# Editing a minibinder against an Actinomycetes filamentous hemagglutinin family N-terminal domain-containing protein

Target: MFAPVDSAFAKIDAATIEKLKTDDALLTKILTYHVVPGQISPDKIAGDQKSVQTGTVKVTGSGNVIKVNDANVICGGVKTANATVYLIDSVLMPA

Starting binder: GPRPKVIRAVRDPETGIRVLAVRYPDGRFALAAVDDDGELIAVAALDRSDVTDDLRELAREIPW

Backbone model:
Amino acid sequence: MFAPVDSAFAKIDAATIEKLKTDDALLTKILTYHVVPGQISPDKIAGDQKSVQTGTVKVTGSGNVIKVNDANVICGGVKTANATVYLIDSVLMPA
Amino acid sequence: GPRPKVIRAVRDPETGIRVLAVRYPDGRFALAAVDDDGELIAVAALDRSDVTDDLRELAREIPW
């Protein structure tokens, strides 16, 4: 799963931010676009990944240099007991 | 302070990771990820004030 950091929200344009303050459907769409089912290690995450939102995210690169669409992974493979979380520097926006 | 409302919660059944979107009465929103032990592992918010503590409390109250 992909988790934007706080600074990633600063990159969203002001009109979209204002929409997100009231638009529950858009907020839900963005949240679910960040979720890819399953535990996927850094060496297997590259390629097209289907989100819970059903839109595709494109993961490029490998090792310590990974991108999700245009977002940079800044801390990849934060492992929990049964999950892998990728921290990203921009919010993923479904088309 | 005022408590946020959960707008959407999604749980990945394979990993147990839970993600939630919340909104405060003033319109601020946050996204959070919580592991299967209930620990907050990621948060993103426009205004970080007390968001982390609020999210921990909400995550413990949600019937996942």

All structures and binding effects here were computed rather than measured.

## Round 1: Asp50Asn

Binder Asp50 sat in a loop with no lasting target contact. The Asp50Asn variant's predicted affinity was similar to that of the baseline, the best design so far. Asn made no lasting contact either, so the charge here probably mattered little. The starting design remained the baseline.

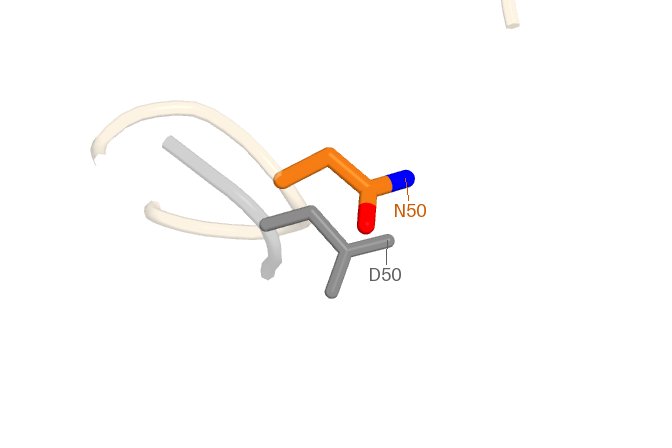
Asp50Asn, with the old side chain gray and the new one orange; target residues, blue in these close-ups, are too distant to appear. Throughout, dashed lines are the polar contacts of just the one model drawn; the text goes by what most predictions agree on, which may be fewer bonds.

## Round 2: Leu31Met

Binder Leu31, on strand 3, rested against target Phe9 and Leu31. The computed call on Leu31Met was about no difference. Met reached the same residues, suggesting that either nonpolar side chain suited this greasy patch. Leu stayed.

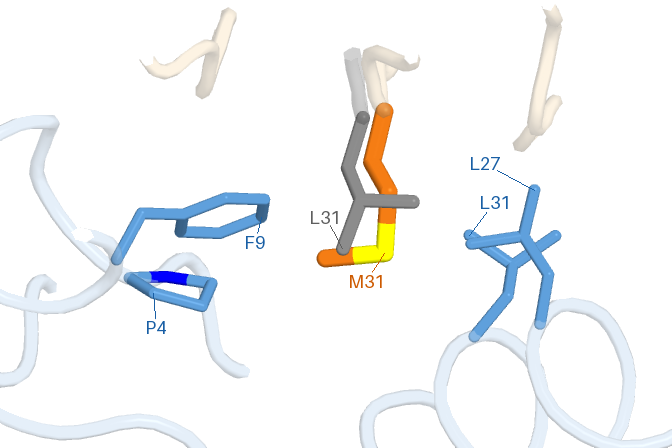
Leu31Met with target Pro4, Phe9, Leu27 and Leu31.

## Round 3: Lys5Arg/Ile7Val/Val19Asn

On strand 1, binder Lys5 had no stable partner and Ile7 touched target Asp24. Val19, on strand 2, met target Met1, Leu31 and Val35. The predicted verdict was a gain, and all three edits entered the baseline.

Arg5 formed a salt bridge with target Asp24, Val7 touched both Asp24 and Leu27, and Asn19 kept only Val35. The new charge pair was a plausible contributor, but no variant separated the three edits.

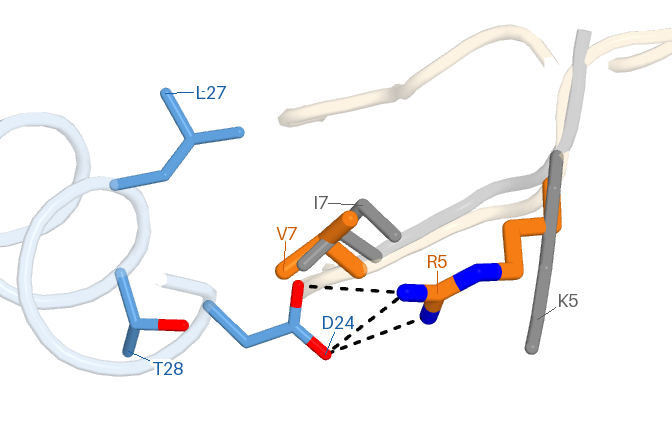
Ile7Val and Lys5Arg with target Asp24, Leu27 and Thr28.

## Round 4: Arg8Ala

Binder Arg8, on strand 1, lay against target Thr28 and Leu31. The Arg8Ala variant was expected to bind more strongly and became the baseline.

Ala touched only Thr28. Elsewhere, binder Ala44 lost target Pro4, and binder Arg48 lost its contact and salt bridge with target Asp6. The contacts did not explain the gain, though a long, charged side chain may have fitted poorly against this uncharged stretch of helix.

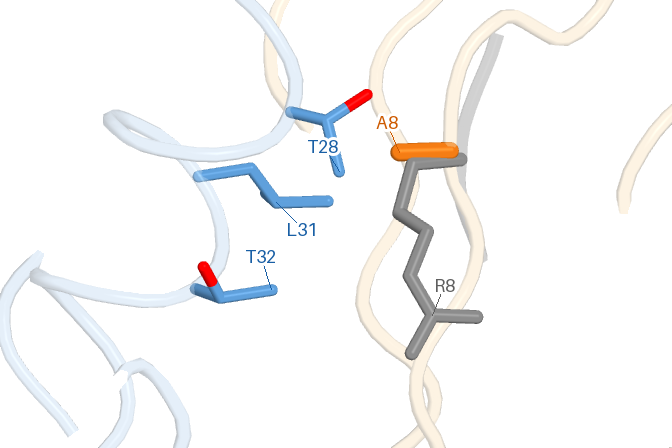
Arg8Ala with target Thr28, Leu31 and Thr32.

## Round 5: Leu31Lys

Binder Leu31 still touched target Phe9 and Leu31. Judged against the baseline, Leu31Lys diminished predicted binding and was dropped. Lys kept target Leu31 but lost Phe9. Since Met had been tolerated, the likely cost was placing a charge among nonpolar side chains.

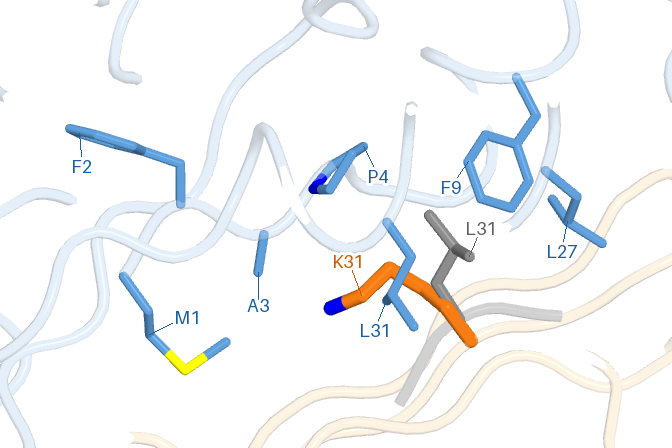
Leu31Lys with target residues including Pro4, Phe9, Leu27 and Leu31.

## Round 6: Ala45Val

Binder Ala45, on strand 4, made a backbone hydrogen bond to target Asp6. Introducing Ala45Val gave looser modelled binding, so Ala stayed. The bond survived, but neighboring Ala44 traded target Val5 for Pro4. The branched side chain may have nudged the strand out of position.

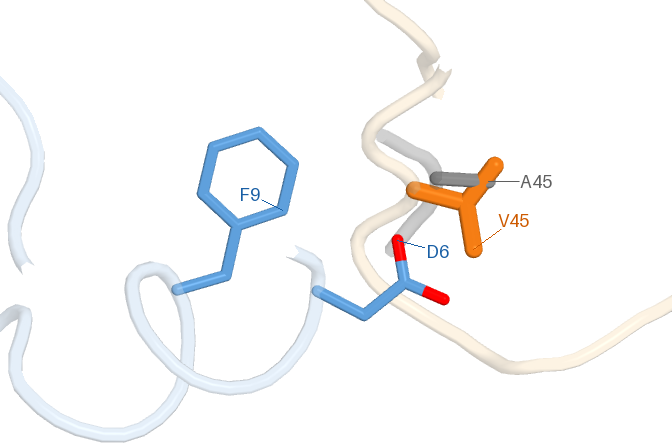
Ala45Val with target Asp6 and Phe9.

## Round 7: Glu14Ala

Binder Glu14, in a loop, leaned on target Gly38. The Glu14Ala variant had roughly the baseline's predicted affinity and was not kept. Ala only grazed Gly38, so that contact apparently contributed little.

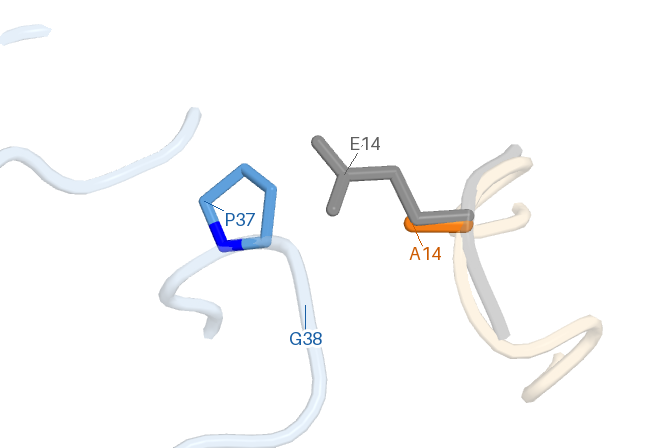
Glu14Ala with target Pro37 and Gly38.

## Round 8: Ile17Ala

Binder Ile17, on strand 2, contacted target Ala83. The computed call on Ile17Ala was better, making it the new baseline.

Ala touched target Asn82 instead. Binder Thr15 gained a hydrogen bond to the Asn82 backbone while losing Gln39, and binder Pro13 reached target Pro37. Farther away, binder Leu31 lost target Phe9, and Ala44 swapped target Val5 for Pro4. Removing bulk probably let the binder's loop settle against Asn82.

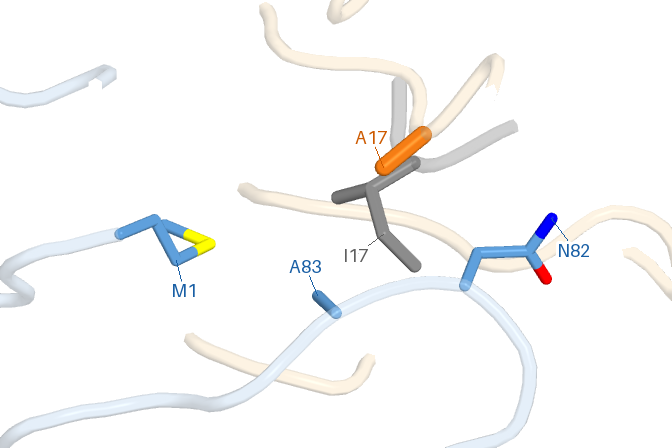
Ile17Ala with target Met1, Asn82 and Ala83.

## Round 9: Ala42His

Binder Ala42, on strand 4, only brushed target Met1, Ala3 and Val85. The predicted verdict on Ala42His was a loss, and it was discarded.

His pressed against target Ala3 and hydrogen-bonded to the Pro4 backbone, while the binder's Leu31 regained target Phe9 and its Arg48 regained the Asp6 salt bridge. These additions did not explain the loss; perhaps the polar ring was too bulky for this nonpolar spot.

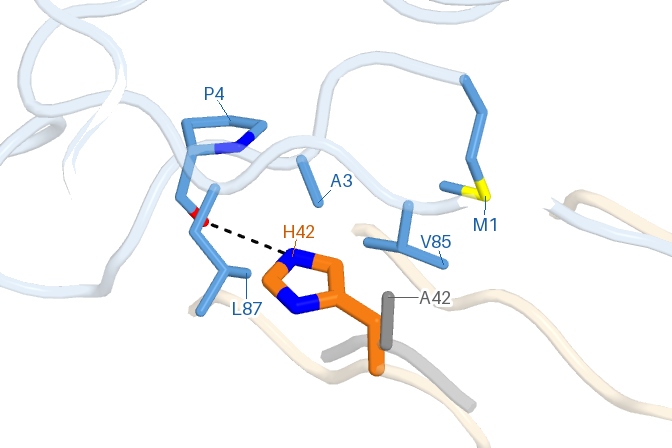
Ala42His with target Met1, Ala3, Pro4, Val85 and Leu87.

## Round 10: Thr15Ser

Binder Thr15, in a loop, touched target Gly38 and Asn82 and hydrogen-bonded with Asn82, partly through its own backbone. The Thr15Ser variant was expected to bind more weakly, so Thr stayed.

Ser retained hydrogen bonding to the Asn82 backbone but lost the packing, although binder Leu31 regained target Phe9. Thr's extra methyl group probably helped fill the space between the two target loops.

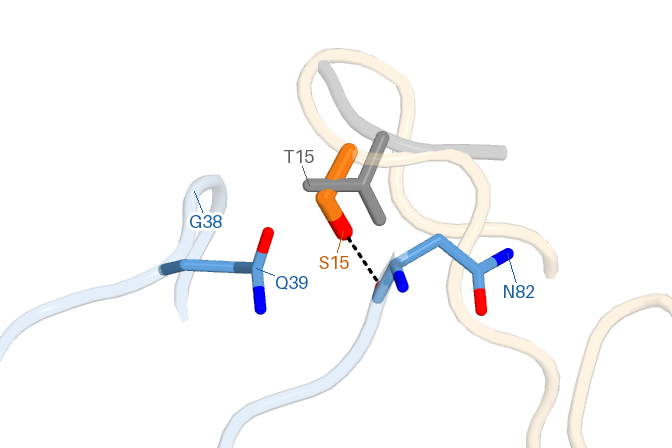
Thr15Ser with target Gly38, Gln39 and Asn82.

## Round 11: Ala45Trp

Binder Ala45 still held its backbone hydrogen bond to target Asp6. Against the baseline, Ala45Trp sharply diminished predicted binding and was rejected. The bond vanished, Trp only skimmed Asp6 and Phe9, and binder Leu46 lost target Phe9. Together with the Val result, this suggested little room beyond a methyl group.

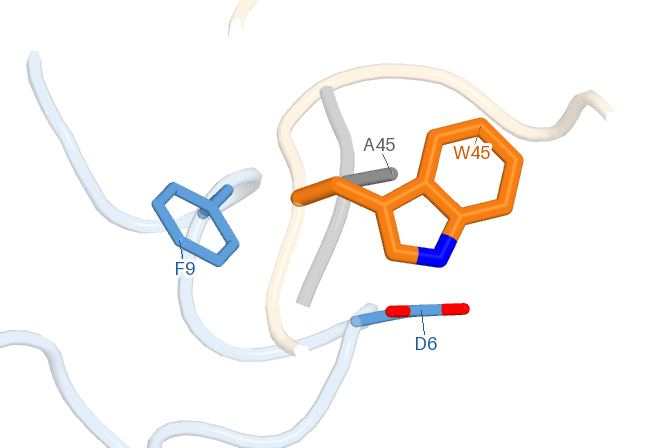
Ala45Trp with target Asp6 and Phe9.

## Round 12: Ala8Glu/Thr15Ser/Leu31Met

Binder Ala8 touched target Thr28, Thr15 engaged Gly38 and Asn82, and Leu31 met the target's Leu31. Introducing all three edits gave much looser modelled binding, and none was kept.

Glu8 added target Leu31, Met31 added Pro4 and Phe9, and Ser15 kept its Asn82 hydrogen bonds without the packing. Binder Ile41 reached target Val85, and the Arg48 salt bridge returned. Ser15 had already been unfavorable alone, but this round could not apportion the loss.

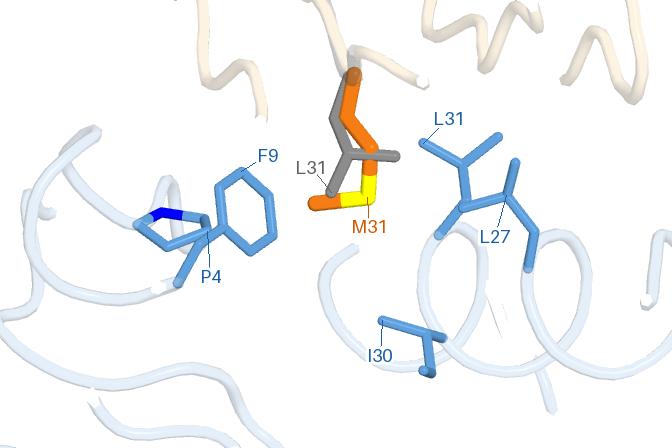
Leu31Met in the triple variant, with target Pro4, Phe9, Leu27, Ile30 and Leu31.

## Round 13: Ala8Glu

Here only binder Ala8, which touched target Thr28, changed. The Ala8Glu variant's predicted affinity was lower, so Ala stayed. Glu reached target Thr28 and Leu31, as Arg once had, and binder Arg48 again paired with target Asp6. With both charges trailing Ala, this site seemed to prefer something small and neutral.

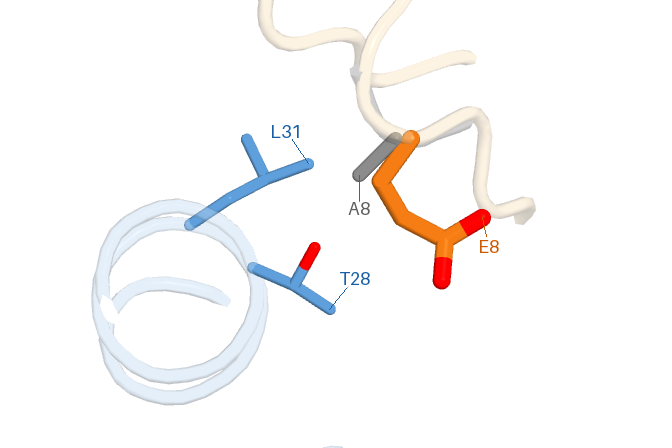
Ala8Glu with target Thr28 and Leu31.

## Round 14: Arg23Val

Binder Arg23, on strand 2, hydrogen-bonded to the backbones of target Leu20, Lys21 and Asp23, lay against Lys21 and Thr22, and formed a salt bridge with Asp24. The computed call on Arg23Val was far worse, and Arg stayed.

Val touched only target Leu27, and binder Asp12, Ala17 and Ala21 lost target Pro37, Asn82 and Leu27, respectively. A short hydrocarbon could not replace the polar network, which likely anchored the binder.

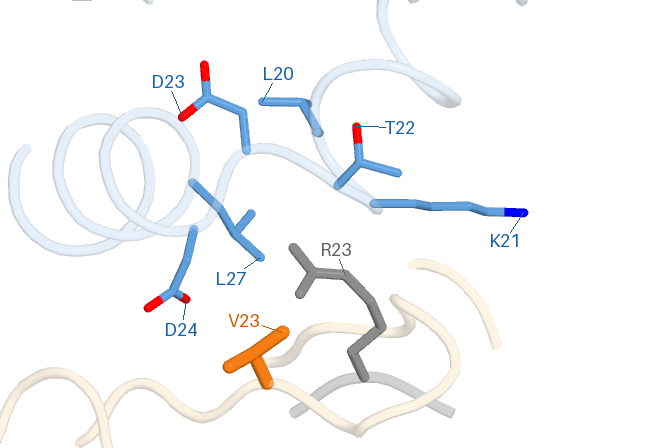
Arg23Val with target Leu20 through Asp24, and Leu27.

## Round 15: Asp36Glu

Binder Asp36, in a loop, hydrogen-bonded to target Asn82. The predicted verdict on Asp36Glu was a large loss, leaving the baseline unchanged. Glu hardly met Asn82, although the Arg48 salt bridge reappeared. Because the charge was the same, the extra methylene had probably carried the carboxylate out of bonding position.

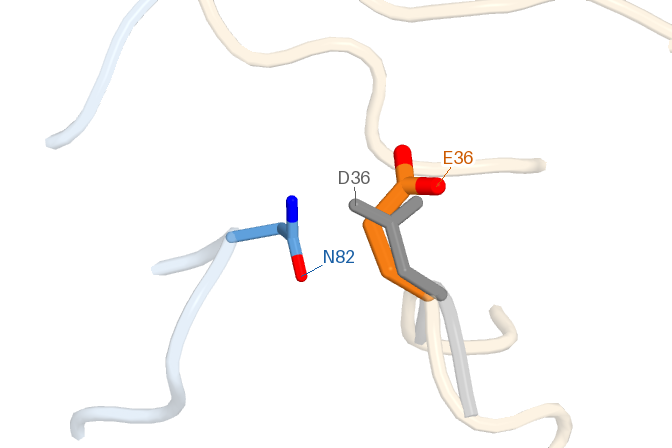
Asp36Glu with target Asn82.

## Round 16: Ala8Glu/Leu31Met/Asp36Glu

Binder Ala8, Leu31 and Asp36 contacted target Thr28, Leu31 and Asn82, respectively. The triple variant was expected to bind far more weakly and was dropped.

Glu8 added target Leu31, Met31 added Pro4, Phe9 and His34, and binder Phe29 reached target Ile17. The Arg48 salt bridge returned, but Glu36 again lost the Asn82 bond. Both Glu edits had been unfavorable alone, and the extra contacts apparently could not compensate.

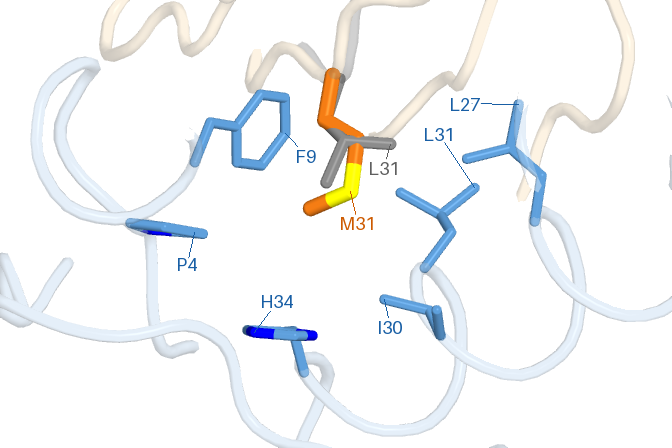
Leu31Met in this combination, with target Pro4, Phe9, Leu27, Ile30, Leu31 and His34.

## Round 17: Gly27Asn

Binder Gly27, on strand 3, made only glancing contact with target Lys21. Judged against the baseline, Gly27Asn reduced predicted binding, so Gly stayed. Asn27 and binder Leu46 both met target Lys21, but binder Arg23 lost its bond to the target Asp23 backbone. The added side chain may have disturbed that nearby anchor.

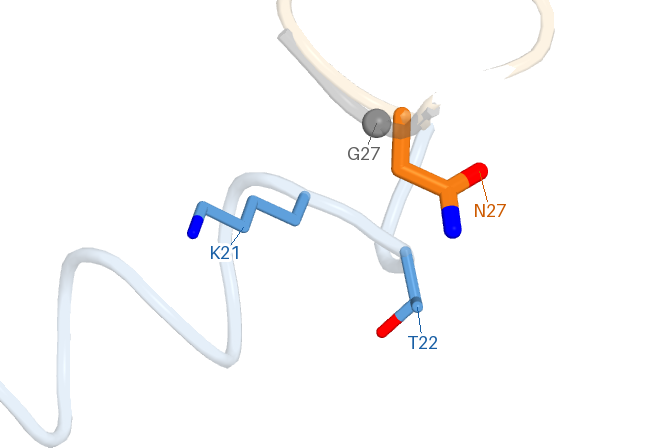
Gly27Asn with target Lys21 and Thr22.

## Round 18: Arg23Lys

Binder Arg23 still held target Leu20 through Asp24. Introducing Arg23Lys gave much looser modelled binding, and it was rejected.

Lys kept the target Asp24 salt bridge and the Leu20 and Lys21 backbone bonds, and touched Leu27, but lost Asp23 and Thr22. Binder Val7 and Ala8 lost their contacts, while binder Val10, Phe29 and Leu31 gained others, suggesting a shifted binder. Charge alone seemed insufficient: Arg's broad guanidinium group can donate hydrogen bonds in more directions than Lys's amine.

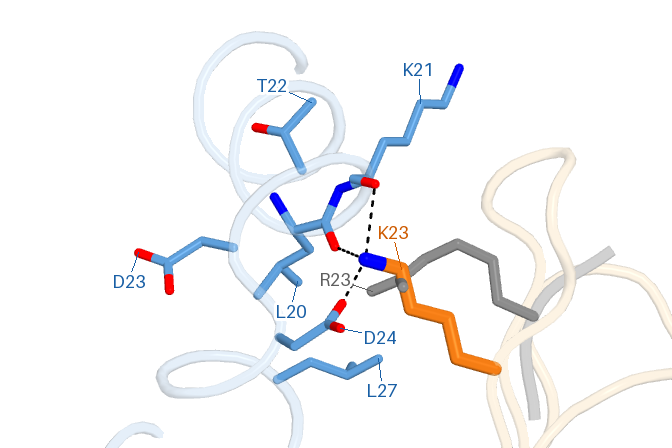
Arg23Lys with target Leu20 through Asp24, and Leu27.

## Round 19: Leu20Arg/Val22Ala/Arg23Phe

On strand 2, binder Leu20 and Val22 scarcely reached target Leu31 and Leu27, respectively, while Arg23 held its polar network. The triple variant's predicted affinity was far lower, and it was discarded. The binder could not be placed reliably, so no new contacts could be read. Losing Arg23 was a plausible cause, but the other edits may also have contributed.

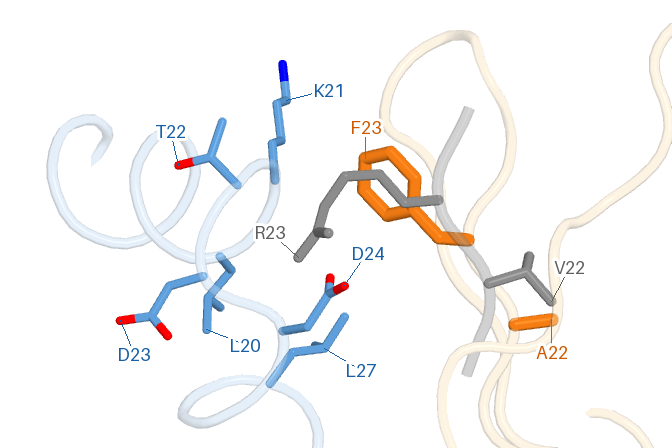
Arg23Phe and Val22Ala with target Leu20 through Asp24, and Leu27.

## What the predictions favor

The best design came from round 8 and carried Lys5Arg/Ile7Val/Arg8Ala/Ile17Ala/Val19Asn. It was predicted to bind far better than the start, with a confidently modelled interface.

Final binder: GPRPRVVAAVRDPETGARNLAVRYPDGRFALAAVDDDGELIAVAALDRSDVTDDLRELAREIPW

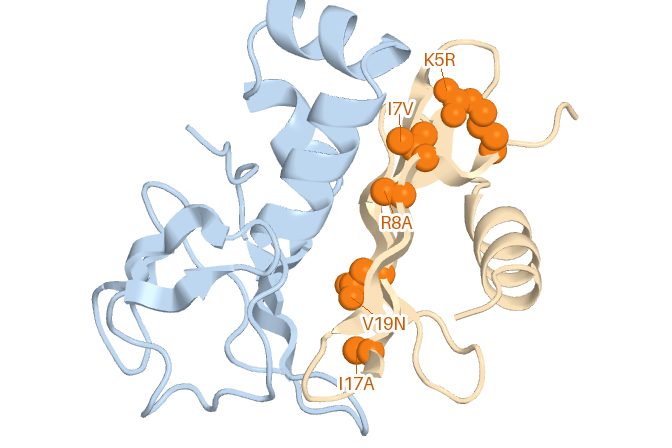
The final complex, with the target pale blue, the binder pale orange and the side chains changed from the start as orange spheres.

The predictions favored precise polar contacts at two target sites. Leu20 through Asp24 wanted Arg at binder position 23, with Gly left at 27. Binder Arg5 also paired with Asp24, though it was never tested alone. Target Asn82 wanted Asp at binder position 36 and Thr at 15. Even the conservative swaps to Lys23, Glu36 and Ser15 weakened predicted binding.

The target's nonpolar surface around Phe9, Leu27 and Leu31 was covered by binder residues including Ala21, Phe29, Leu31, Ala44 and Leu46. Of these, only position 31 was varied, and it accepted Met but not Lys. Ala was favored at binder positions 8, 17, 42 and 45, where every larger side chain tried fared worse, whereas the single swaps at 14 and 50 made little difference.

The predictions argued against crowding those Ala sites, putting charge on the nonpolar surface, or changing the reach of the polar anchors. Extra contacts were a poor guide, since several variants gained them and were still predicted to bind more weakly.